# Mutations in a minibinder against a Pedobacter cryoconitis sigma factor

The target was the RNA polymerase sigma-70 factor (ECF subfamily) of Pedobacter cryoconitis.

Target sequence: MQNVHDDKELFAQIVNGDRKSFDLLFLKYHTALIGFCKSGGCEENDAEDAVSDLFLDLWLRRSTIAIHTSLRAYLYAALRNKINNLYRNNQGISYLTTEYADQLPDADLSRPDEKLFLKDRTKMIEYIITGLPEQTKIVFLLKWKHHLSDKEIAETLNKSLPTVRTMVYRAILYIRDKITFVK

Starting binder sequence: MRITITIPADYPDFAYVLARRAIMLVKREYPEADLQVYVRRRDDGTDYVRVIVNLPDGSRRIREFDFSELMQ

This is the structural model for those sequences.
Amino acid sequence: MQNVHDDKELFAQIVNGDRKSFDLLFLKYHTALIGFCKSGGCEENDAEDAVSDLFLDLWLRRSTIAIHTSLRAYLYAALRNKINNLYRNNQGISYLTTEYADQLPDADLSRPDEKLFLKDRTKMIEYIITGLPEQTKIVFLLKWKHHLSDKEIAETLNKSLPTVRTMVYRAILYIRDKITFVK
Amino acid sequence: MRITITIPADYPDFAYVLARRAIMLVKREYPEADLQVYVRRRDDGTDYVRVIVNLPDGSRRIREFDFSELMQ
Repeated sequence: MQNVHDDKELFAQIVNGDRKSFDLLFLKYHTALIGFCKSGGCEENDAEDAVSDLFLDLWLRRSTIAIHTSLRAYLYAALRNKINNLYRNNQGISYLTTEYADQLPDADLSRPDEKLFLKDRTKMIEYIITGLPEQTKIVFLLKWKHHLSDKEIAETLNKSLPTVRTMVYRAILYIRDKITFVK
Repeated sequence: MRITITIPADYPDFAYVLARRAIMLVKREYPEADLQVYVRRRDDGTDYVRVIVNLPDGSRRIREFDFSELMQ
């Protein structure tokens, strides 16, 4: 099976009107973007509509889109904006407010290591994320499940890079503390 | 609202994007309907989306959108 094409190369071909490259990009991101929507409480049909509308907009405006950090950051930021607009006019509340970001538990002064990346811990971590405050959950999902860099997360959430680094650090501490108290 | 989408296997993923666009347009007019959505090709080669609108009273409407219409 062929490896997935580089996002930069795929987007360059899309700008030139290549529909096969569009299909490859859609295939690469569709399930992940749907999962991101649904993790934020989005209904299945709303998620499908938002993701499809995002890709149609990408195609129609391919010649004018400015990519700043990466195509991945663009896709997640644009999706967040579509979801926020969808629910702004409904009775729902925006999932992506920062209301809970500064309410993480107190942490010891030591900084956690990347040791939490052990592969056999994935199921425990998925269990723990069900109890996270919404902003901590969003940062964690973008970082570890969707593989965004801190810079890409900053673009997606419309926050400064130092703010995102603090949020990532606090998410790691929260998860580490929960692993310590599970059973 | 129940939605089913049927796209022949030889269509690219772009066809799914257009099918969802057609759904969004129909939902504005018929927010309570169940939708059956088909991607099809006319004898002249024109690709289009057919949306069968099943209203709560049991009646049906048919809406059709050429791919070119959906790309505007």

All structures and outcomes were computed, and none was measured by experiment.

## 1. Candidate p.Arg20Trp

Modelling indicated that p.Arg20Trp weakened the interface relative to the starting design, the first reference. In the binder's first helix, Arg20 had formed a salt bridge with target Asp49, hydrogen-bonded to the Asn45 backbone and lain against Glu48 and Ser52. The candidate could not be placed reliably, so any role for these polar contacts in the decline remained an inference.

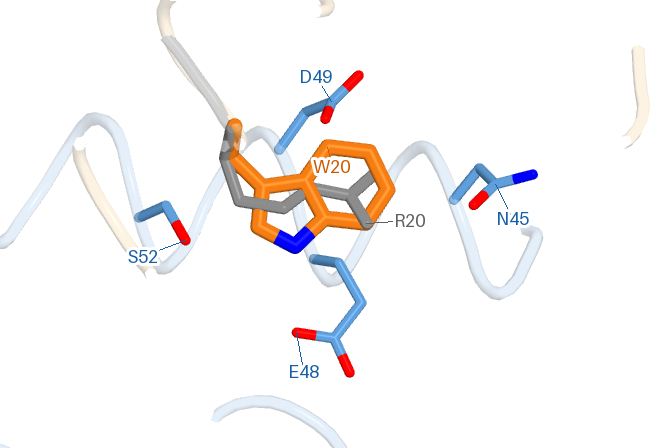
Overlay of p.Arg20Trp on the reference pose near target Asn45, Glu48, Asp49 and Ser52, with the old side chain gray, the new one orange and target residues blue. These views use one predicted model apiece and draw its polar contacts as dashes; a bond that most other predictions lack is treated as absent in the text.

## 2. Candidate p.Leu18Lys, p.Arg21Pro

Introducing p.Leu18Lys and p.Arg21Pro lowered predicted binding. In the reference, binder Arg21 rested on target Leu56, which Leu18 only grazed. No dependable pose emerged. Proline may have disrupted the first helix, but its effect could not be separated from that of the lysine.

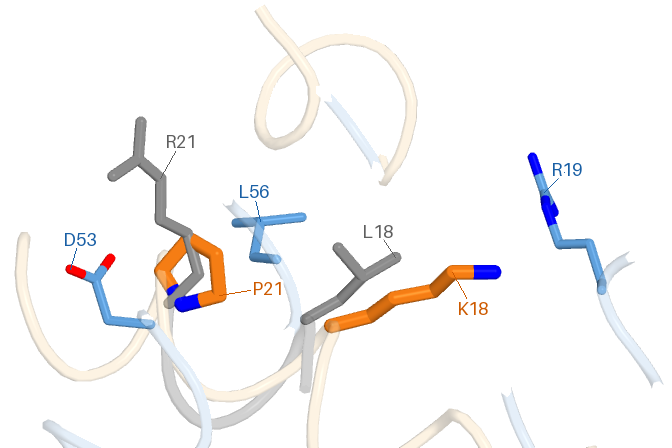
Overlay of p.Leu18Lys and p.Arg21Pro on the reference pose near target Arg19, Asp53 and Leu56.

## 3. Candidate p.Asp13Lys

For the p.Asp13Lys variant, predicted binding was far better. Binder Asp13, in the first helix, had placed a negative charge near target Asp23. Lysine removed that pairing, kept the backbone hydrogen bond to Asp23 and the packing against Asp23 and Phe26, and additionally reached Leu27. A longer, flexible side chain plausibly suited this partly hydrophobic patch, while the contribution of charge was uncertain. This candidate became the reference.

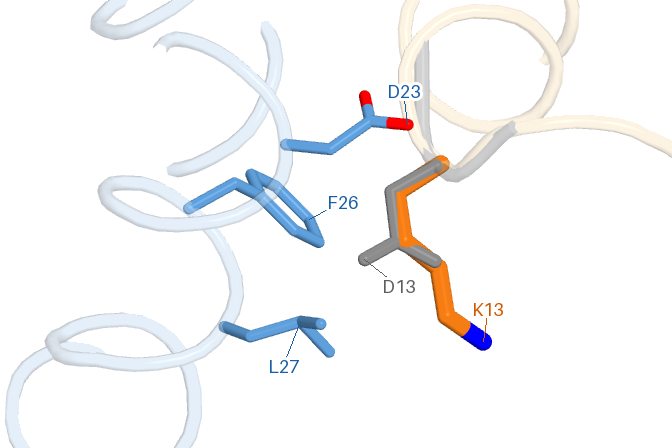
The p.Asp13Lys mutation beside target Asp23, Phe26 and Leu27.

## 4. Candidate p.Phe14Trp, p.Arg21Trp

The variant with p.Phe14Trp and p.Arg21Trp behaved as a severely compromised binder in the model. Binder Phe14 had nestled against target Arg19, Phe22 and Trp59, and Arg21 against Leu56. Two bulky indole rings may have crowded the helix face, although the uncertain pose left this unresolved.

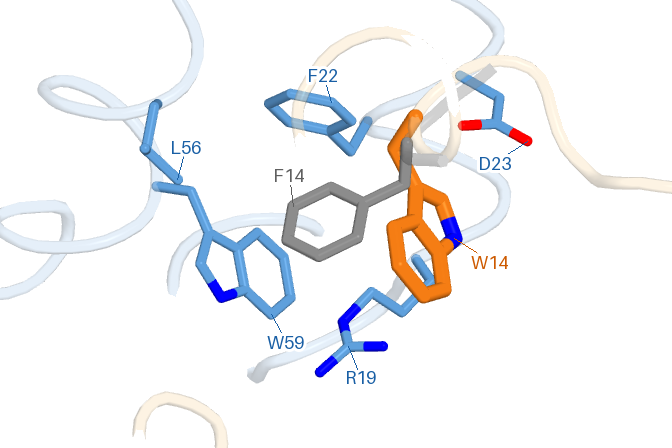
Overlay of p.Phe14Trp on the reference pose near target Arg19, Phe22, Asp23, Leu56 and Trp59.

## 5. Candidate p.Phe14Tyr, p.Val17Glu

The mutations p.Phe14Tyr and p.Val17Glu were made together, and the computed outcome was a steep decline. Binder Val17, one helical turn from Phe14, had sat among target Phe22, Phe26 and Leu56. No credible pose was found. Burying a carboxylate there would probably be costly, though the tyrosine hydroxyl might also have contributed.

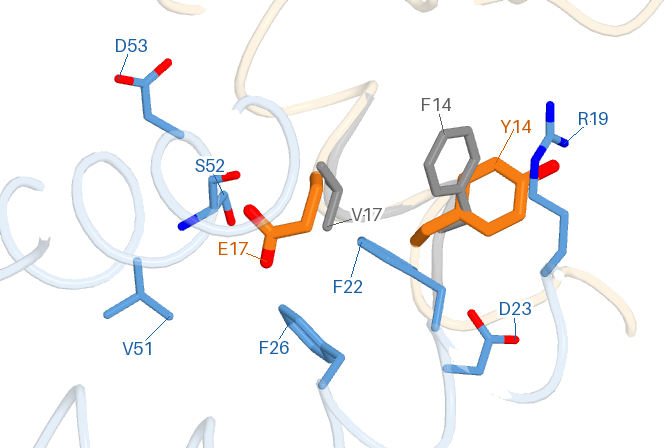
Overlay of p.Phe14Tyr and p.Val17Glu on the reference pose near target Arg19, Phe22, Asp23 and Phe26.

## 6. Candidate p.Phe14Leu

Modelling indicated that p.Phe14Leu strengthened the interface. Leucine retained contact with target Phe22 and Trp59 but gave up Arg19 and a backbone hydrogen bond to Asp23. Meanwhile, binder Leu18 settled onto target Leu56. The smaller hydrophobic side chain may have let the helix seat more comfortably. This candidate became the reference.

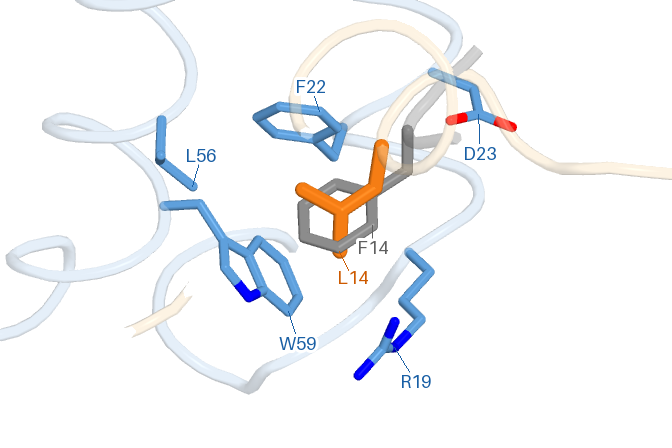
The p.Phe14Leu mutation beside target Arg19, Phe22, Asp23, Leu56 and Trp59.

## 7. Candidate p.Lys13Tyr, p.Tyr16Phe

Introducing p.Lys13Tyr and p.Tyr16Phe sharply lowered predicted binding. Binder Tyr13 preserved the lysine's contacts, whereas Phe16 stayed on target Phe26 but lacked the hydroxyl that had bonded to Glu48. Binder Leu18 left target Leu56, and binder Leu14 regained target Arg19. Neither mutation could be singled out from this candidate.

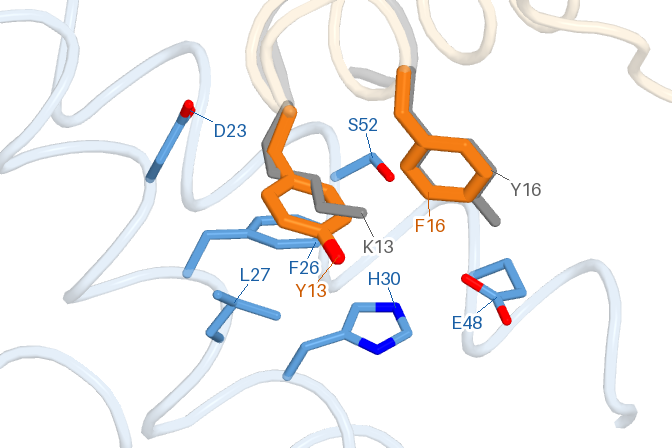
The p.Lys13Tyr and p.Tyr16Phe mutations beside target Asp23, Phe26, Leu27 and Glu48.

## 8. Candidate p.Arg20Trp

For p.Arg20Trp, now combined with binder Lys13 and Leu14, predicted binding was essentially no different from the reference. Tryptophan traded the arginine's salt bridge and hydrogen bonds for packing against target Asn45, Glu48 and Ser52. Binder Met1 gained a backbone hydrogen bond to target Asn45. The contrast with candidate 1 suggested that tolerance depended on the rest of the interface. The reference kept Arg20.

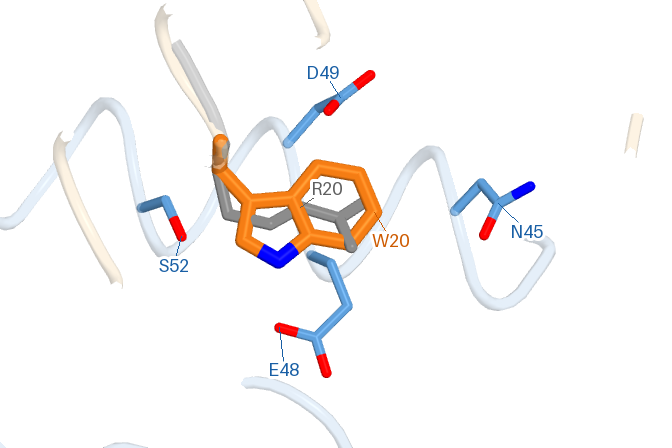
The p.Arg20Trp mutation beside target Asn45, Glu48, Asp49 and Ser52.

## 9. Candidate p.Arg20Trp, p.Met71Leu

The variant with p.Arg20Trp and p.Met71Leu was predicted to bind about as well as the reference. Binder Trp20 now also covered target Asp49. In the binder's second helix, Met71 had packed against target Leu60, whereas leucine merely brushed Leu56, Trp59 and Leu60. Comparison with candidate 8 suggested that this methionine contact mattered little.

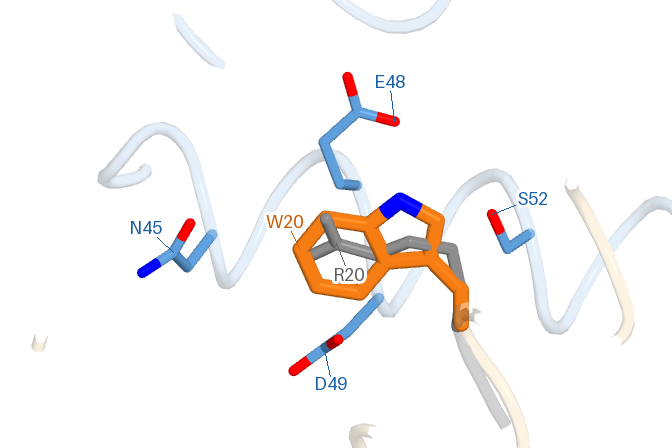
The p.Arg20Trp mutation of this candidate beside target Asn45, Glu48, Asp49 and Ser52.

## 10. Candidate p.Pro12Gly, p.Lys13Met

The binder received p.Pro12Gly and p.Lys13Met, with little change in computed binding. Binder loop position 12 only skimmed target Asp23 with either residue. Met13 kept the lysine's contacts and added target Phe22, while binder Arg20 lost its bond to the target Asn45 backbone. A long, flexible side chain at position 13 apparently served without a positive charge.

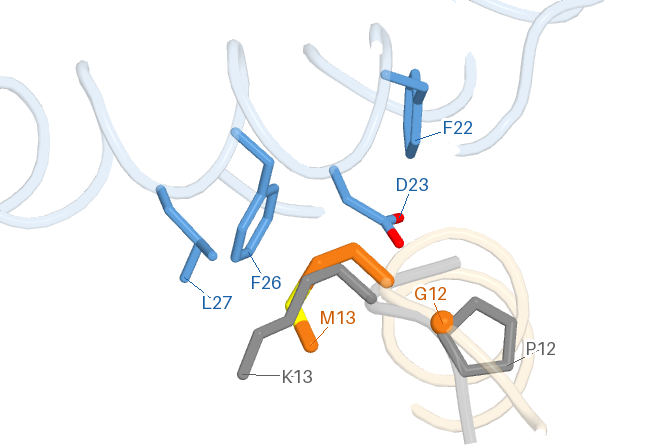
The p.Lys13Met and p.Pro12Gly mutations beside target Phe22, Asp23, Phe26 and Leu27.

## 11. Candidate p.Lys27Leu

Modelling indicated that p.Lys27Leu greatly weakened the interface. Binder Lys27, farther along the first helix, had formed a salt bridge with target Asp49, which leucine cannot make. The candidate's position on the target was uncertain, but positive charge near this acidic patch appeared important.

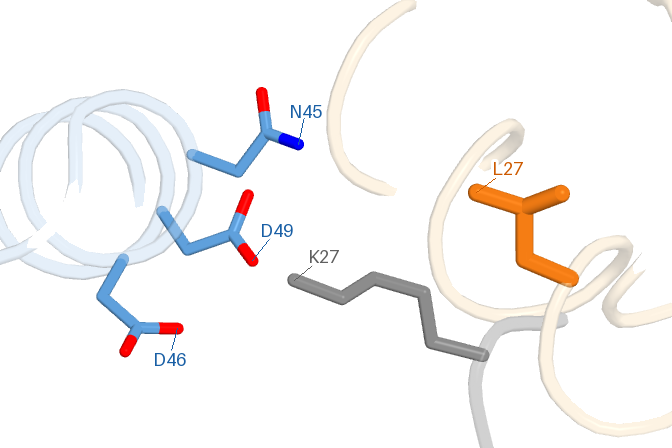
Overlay of p.Lys27Leu on the reference pose near target Asn45, Asp46 and Asp49.

## 12. Candidate p.Lys13Tyr

Introducing p.Lys13Tyr alone lowered predicted binding. Contacts with target Asp23, Phe26 and Leu27 persisted and so did not explain the decline. A rigid ring may have fitted less well than a flexible chain, which could also account for part of the loss in candidate 7.

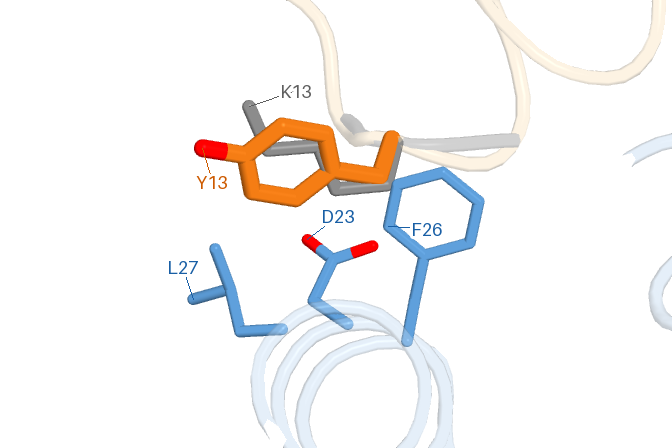
The p.Lys13Tyr mutation beside target Asp23, Phe26 and Leu27.

## 13. Candidate p.Arg20Trp, p.Met24Arg

For the variant with p.Arg20Trp and p.Met24Arg, predicted binding was better. Binder Met24, in the first helix, had simply lain against target Asp49. Arginine formed salt bridges with both Asp49 and Asp53 and hydrogen-bonded to the Asp49 backbone, while binder Lys27 relinquished its own bridge. Binder Trp20 covered target Asn45, Glu48, Asp49 and Ser52, and binder Met1 bonded to target Asn45.

Because p.Arg20Trp alone had been neutral against this reference, the gain pointed to Arg24, at least in the presence of Trp20. Both mutations entered the new reference.

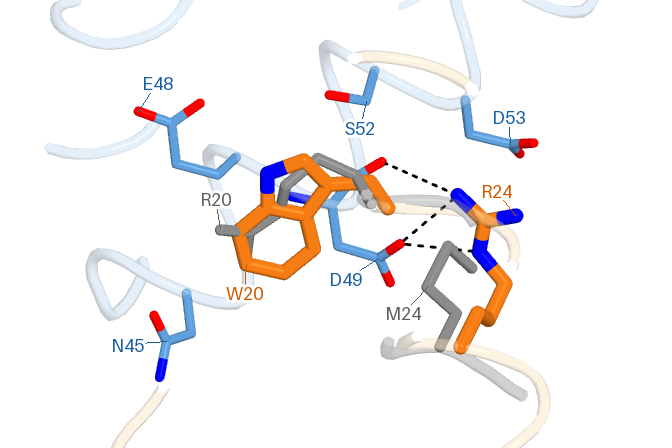
The p.Arg20Trp and p.Met24Arg mutations beside target Asn45, Glu48, Asp49, Ser52 and Asp53.

## 14. Candidate p.Ile3Met, p.Arg21His

The variant with p.Ile3Met and p.Arg21His behaved much like the reference in the model. Binder His21 maintained packing against target Leu56. In the binder's first strand, Met3 made only glancing contact with target Asn45, and Met1 lost its hydrogen bond there, suggesting that these contacts were secondary.

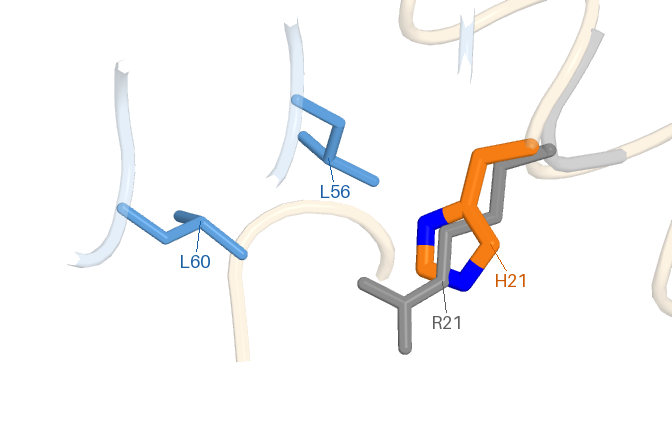
The p.Arg21His mutation beside target Leu56 and Leu60.

## 15. Candidate p.Met1Tyr

The mutation p.Met1Tyr was made at the binder's amino terminus, and computed binding hardly changed. Tyrosine kept the backbone hydrogen bond to target Asn45 and added packing against it, while binder Leu14 drew away from target Arg19. The extra terminal contact offered no evident net advantage.

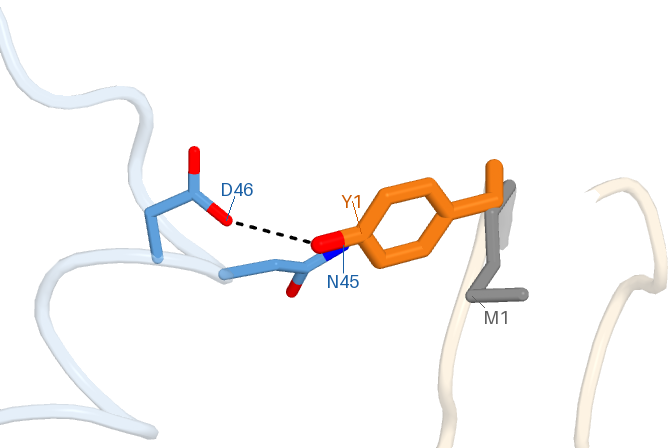
The p.Met1Tyr mutation beside target Asn45 and Asp46.

## 16. Candidate p.Tyr16Thr

Modelling indicated that p.Tyr16Thr left the interface about as strong as before. Binder Tyr16 had leaned on target Phe26 and hydrogen-bonded to Glu48, whereas the shorter threonine scarcely reached Phe26 and Ser52. Both interactions seemed dispensable in this reference.

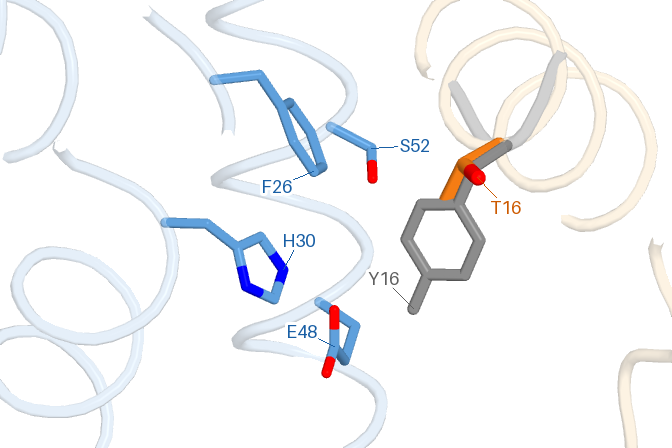
The p.Tyr16Thr mutation beside target Phe26, His30, Glu48 and Ser52.

## 17. Candidate p.Lys13Glu

Introducing p.Lys13Glu left predicted binding largely intact. Glutamate retained the contacts with target Asp23, Phe26 and Leu27. Binder Arg21 gained a salt bridge with target Asp53, and binder Arg24 lost its bond to the target Asp49 backbone. Tolerance of this charge reversal suggested that reach and flexibility mattered more than charge at position 13.

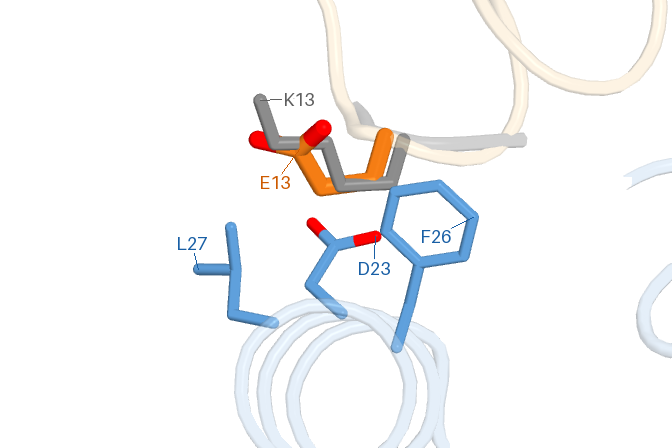
The p.Lys13Glu mutation beside target Asp23, Phe26 and Leu27.

## 18. Candidate p.Tyr16Phe

For the p.Tyr16Phe variant, predicted binding was about the same. The ring stayed on target Phe26 without the hydrogen bond to Glu48, and binder Arg24 again lost its bond to the target Asp49 backbone. As with threonine, the Glu48 interaction appeared unnecessary in this background.

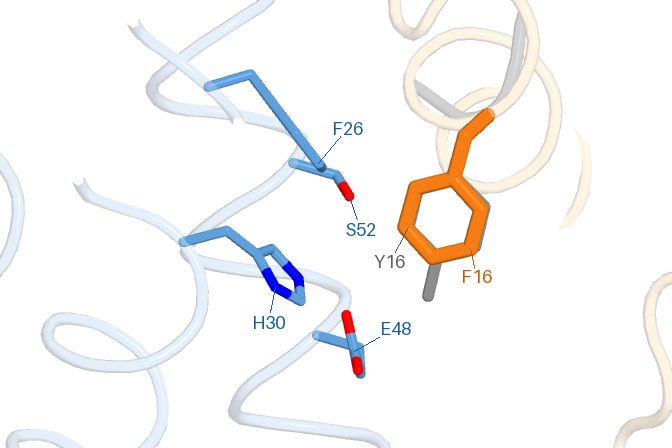
The p.Tyr16Phe mutation beside target Phe26, His30, Glu48 and Ser52.

## Final design and target preferences

The best design was candidate 13, carrying p.Asp13Lys, p.Phe14Leu, p.Arg20Trp and p.Met24Arg. Its interface was modelled with confidence, and its predicted binding was far better than that of the starting design.

Final binder sequence: MRITITIPADYPKLAYVLAWRAIRLVKREYPEADLQVYVRRRDDGTDYVRVIVNLPDGSRRIREFDFSELMQ

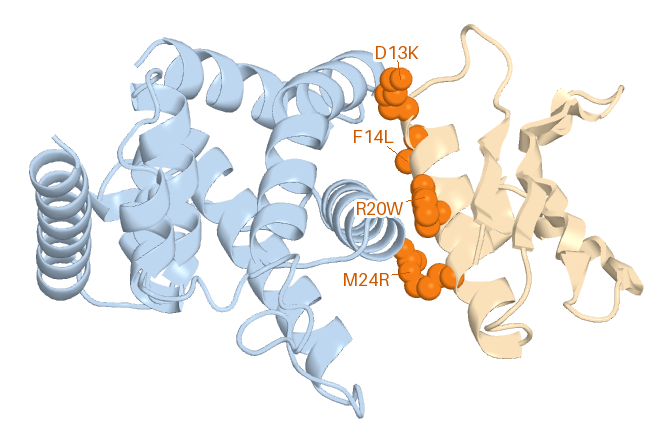
The final complex, with the target pale blue, the binder pale orange and side chains differing from the start as orange spheres.

The predictions favored a first helix that met the target's hydrophobic patch at one end and its acidic patch at the other. Binder position 13 suited a long, flexible side chain reaching target Phe26 and Leu27. Leucine was preferred at binder position 14, against target Phe22 and Trp59, while the retained Val17 sat among target Phe22, Phe26, Phe55 and Leu56. Positive charge was favored opposite target Asp49 and Asp53, supplied by binder Arg24 with Trp20 alongside. Binder positions 1 and 16 tolerated the late substitutions.

The predictions disfavored aspartate or tyrosine at binder position 13, leucine in place of Lys27 when Arg24 was absent, and Trp20 in the unmodified starting design. Larger aromatics at 14, glutamate at 17, lysine at 18, and proline or tryptophan at 21 also warranted caution, although each was tested only alongside another mutation.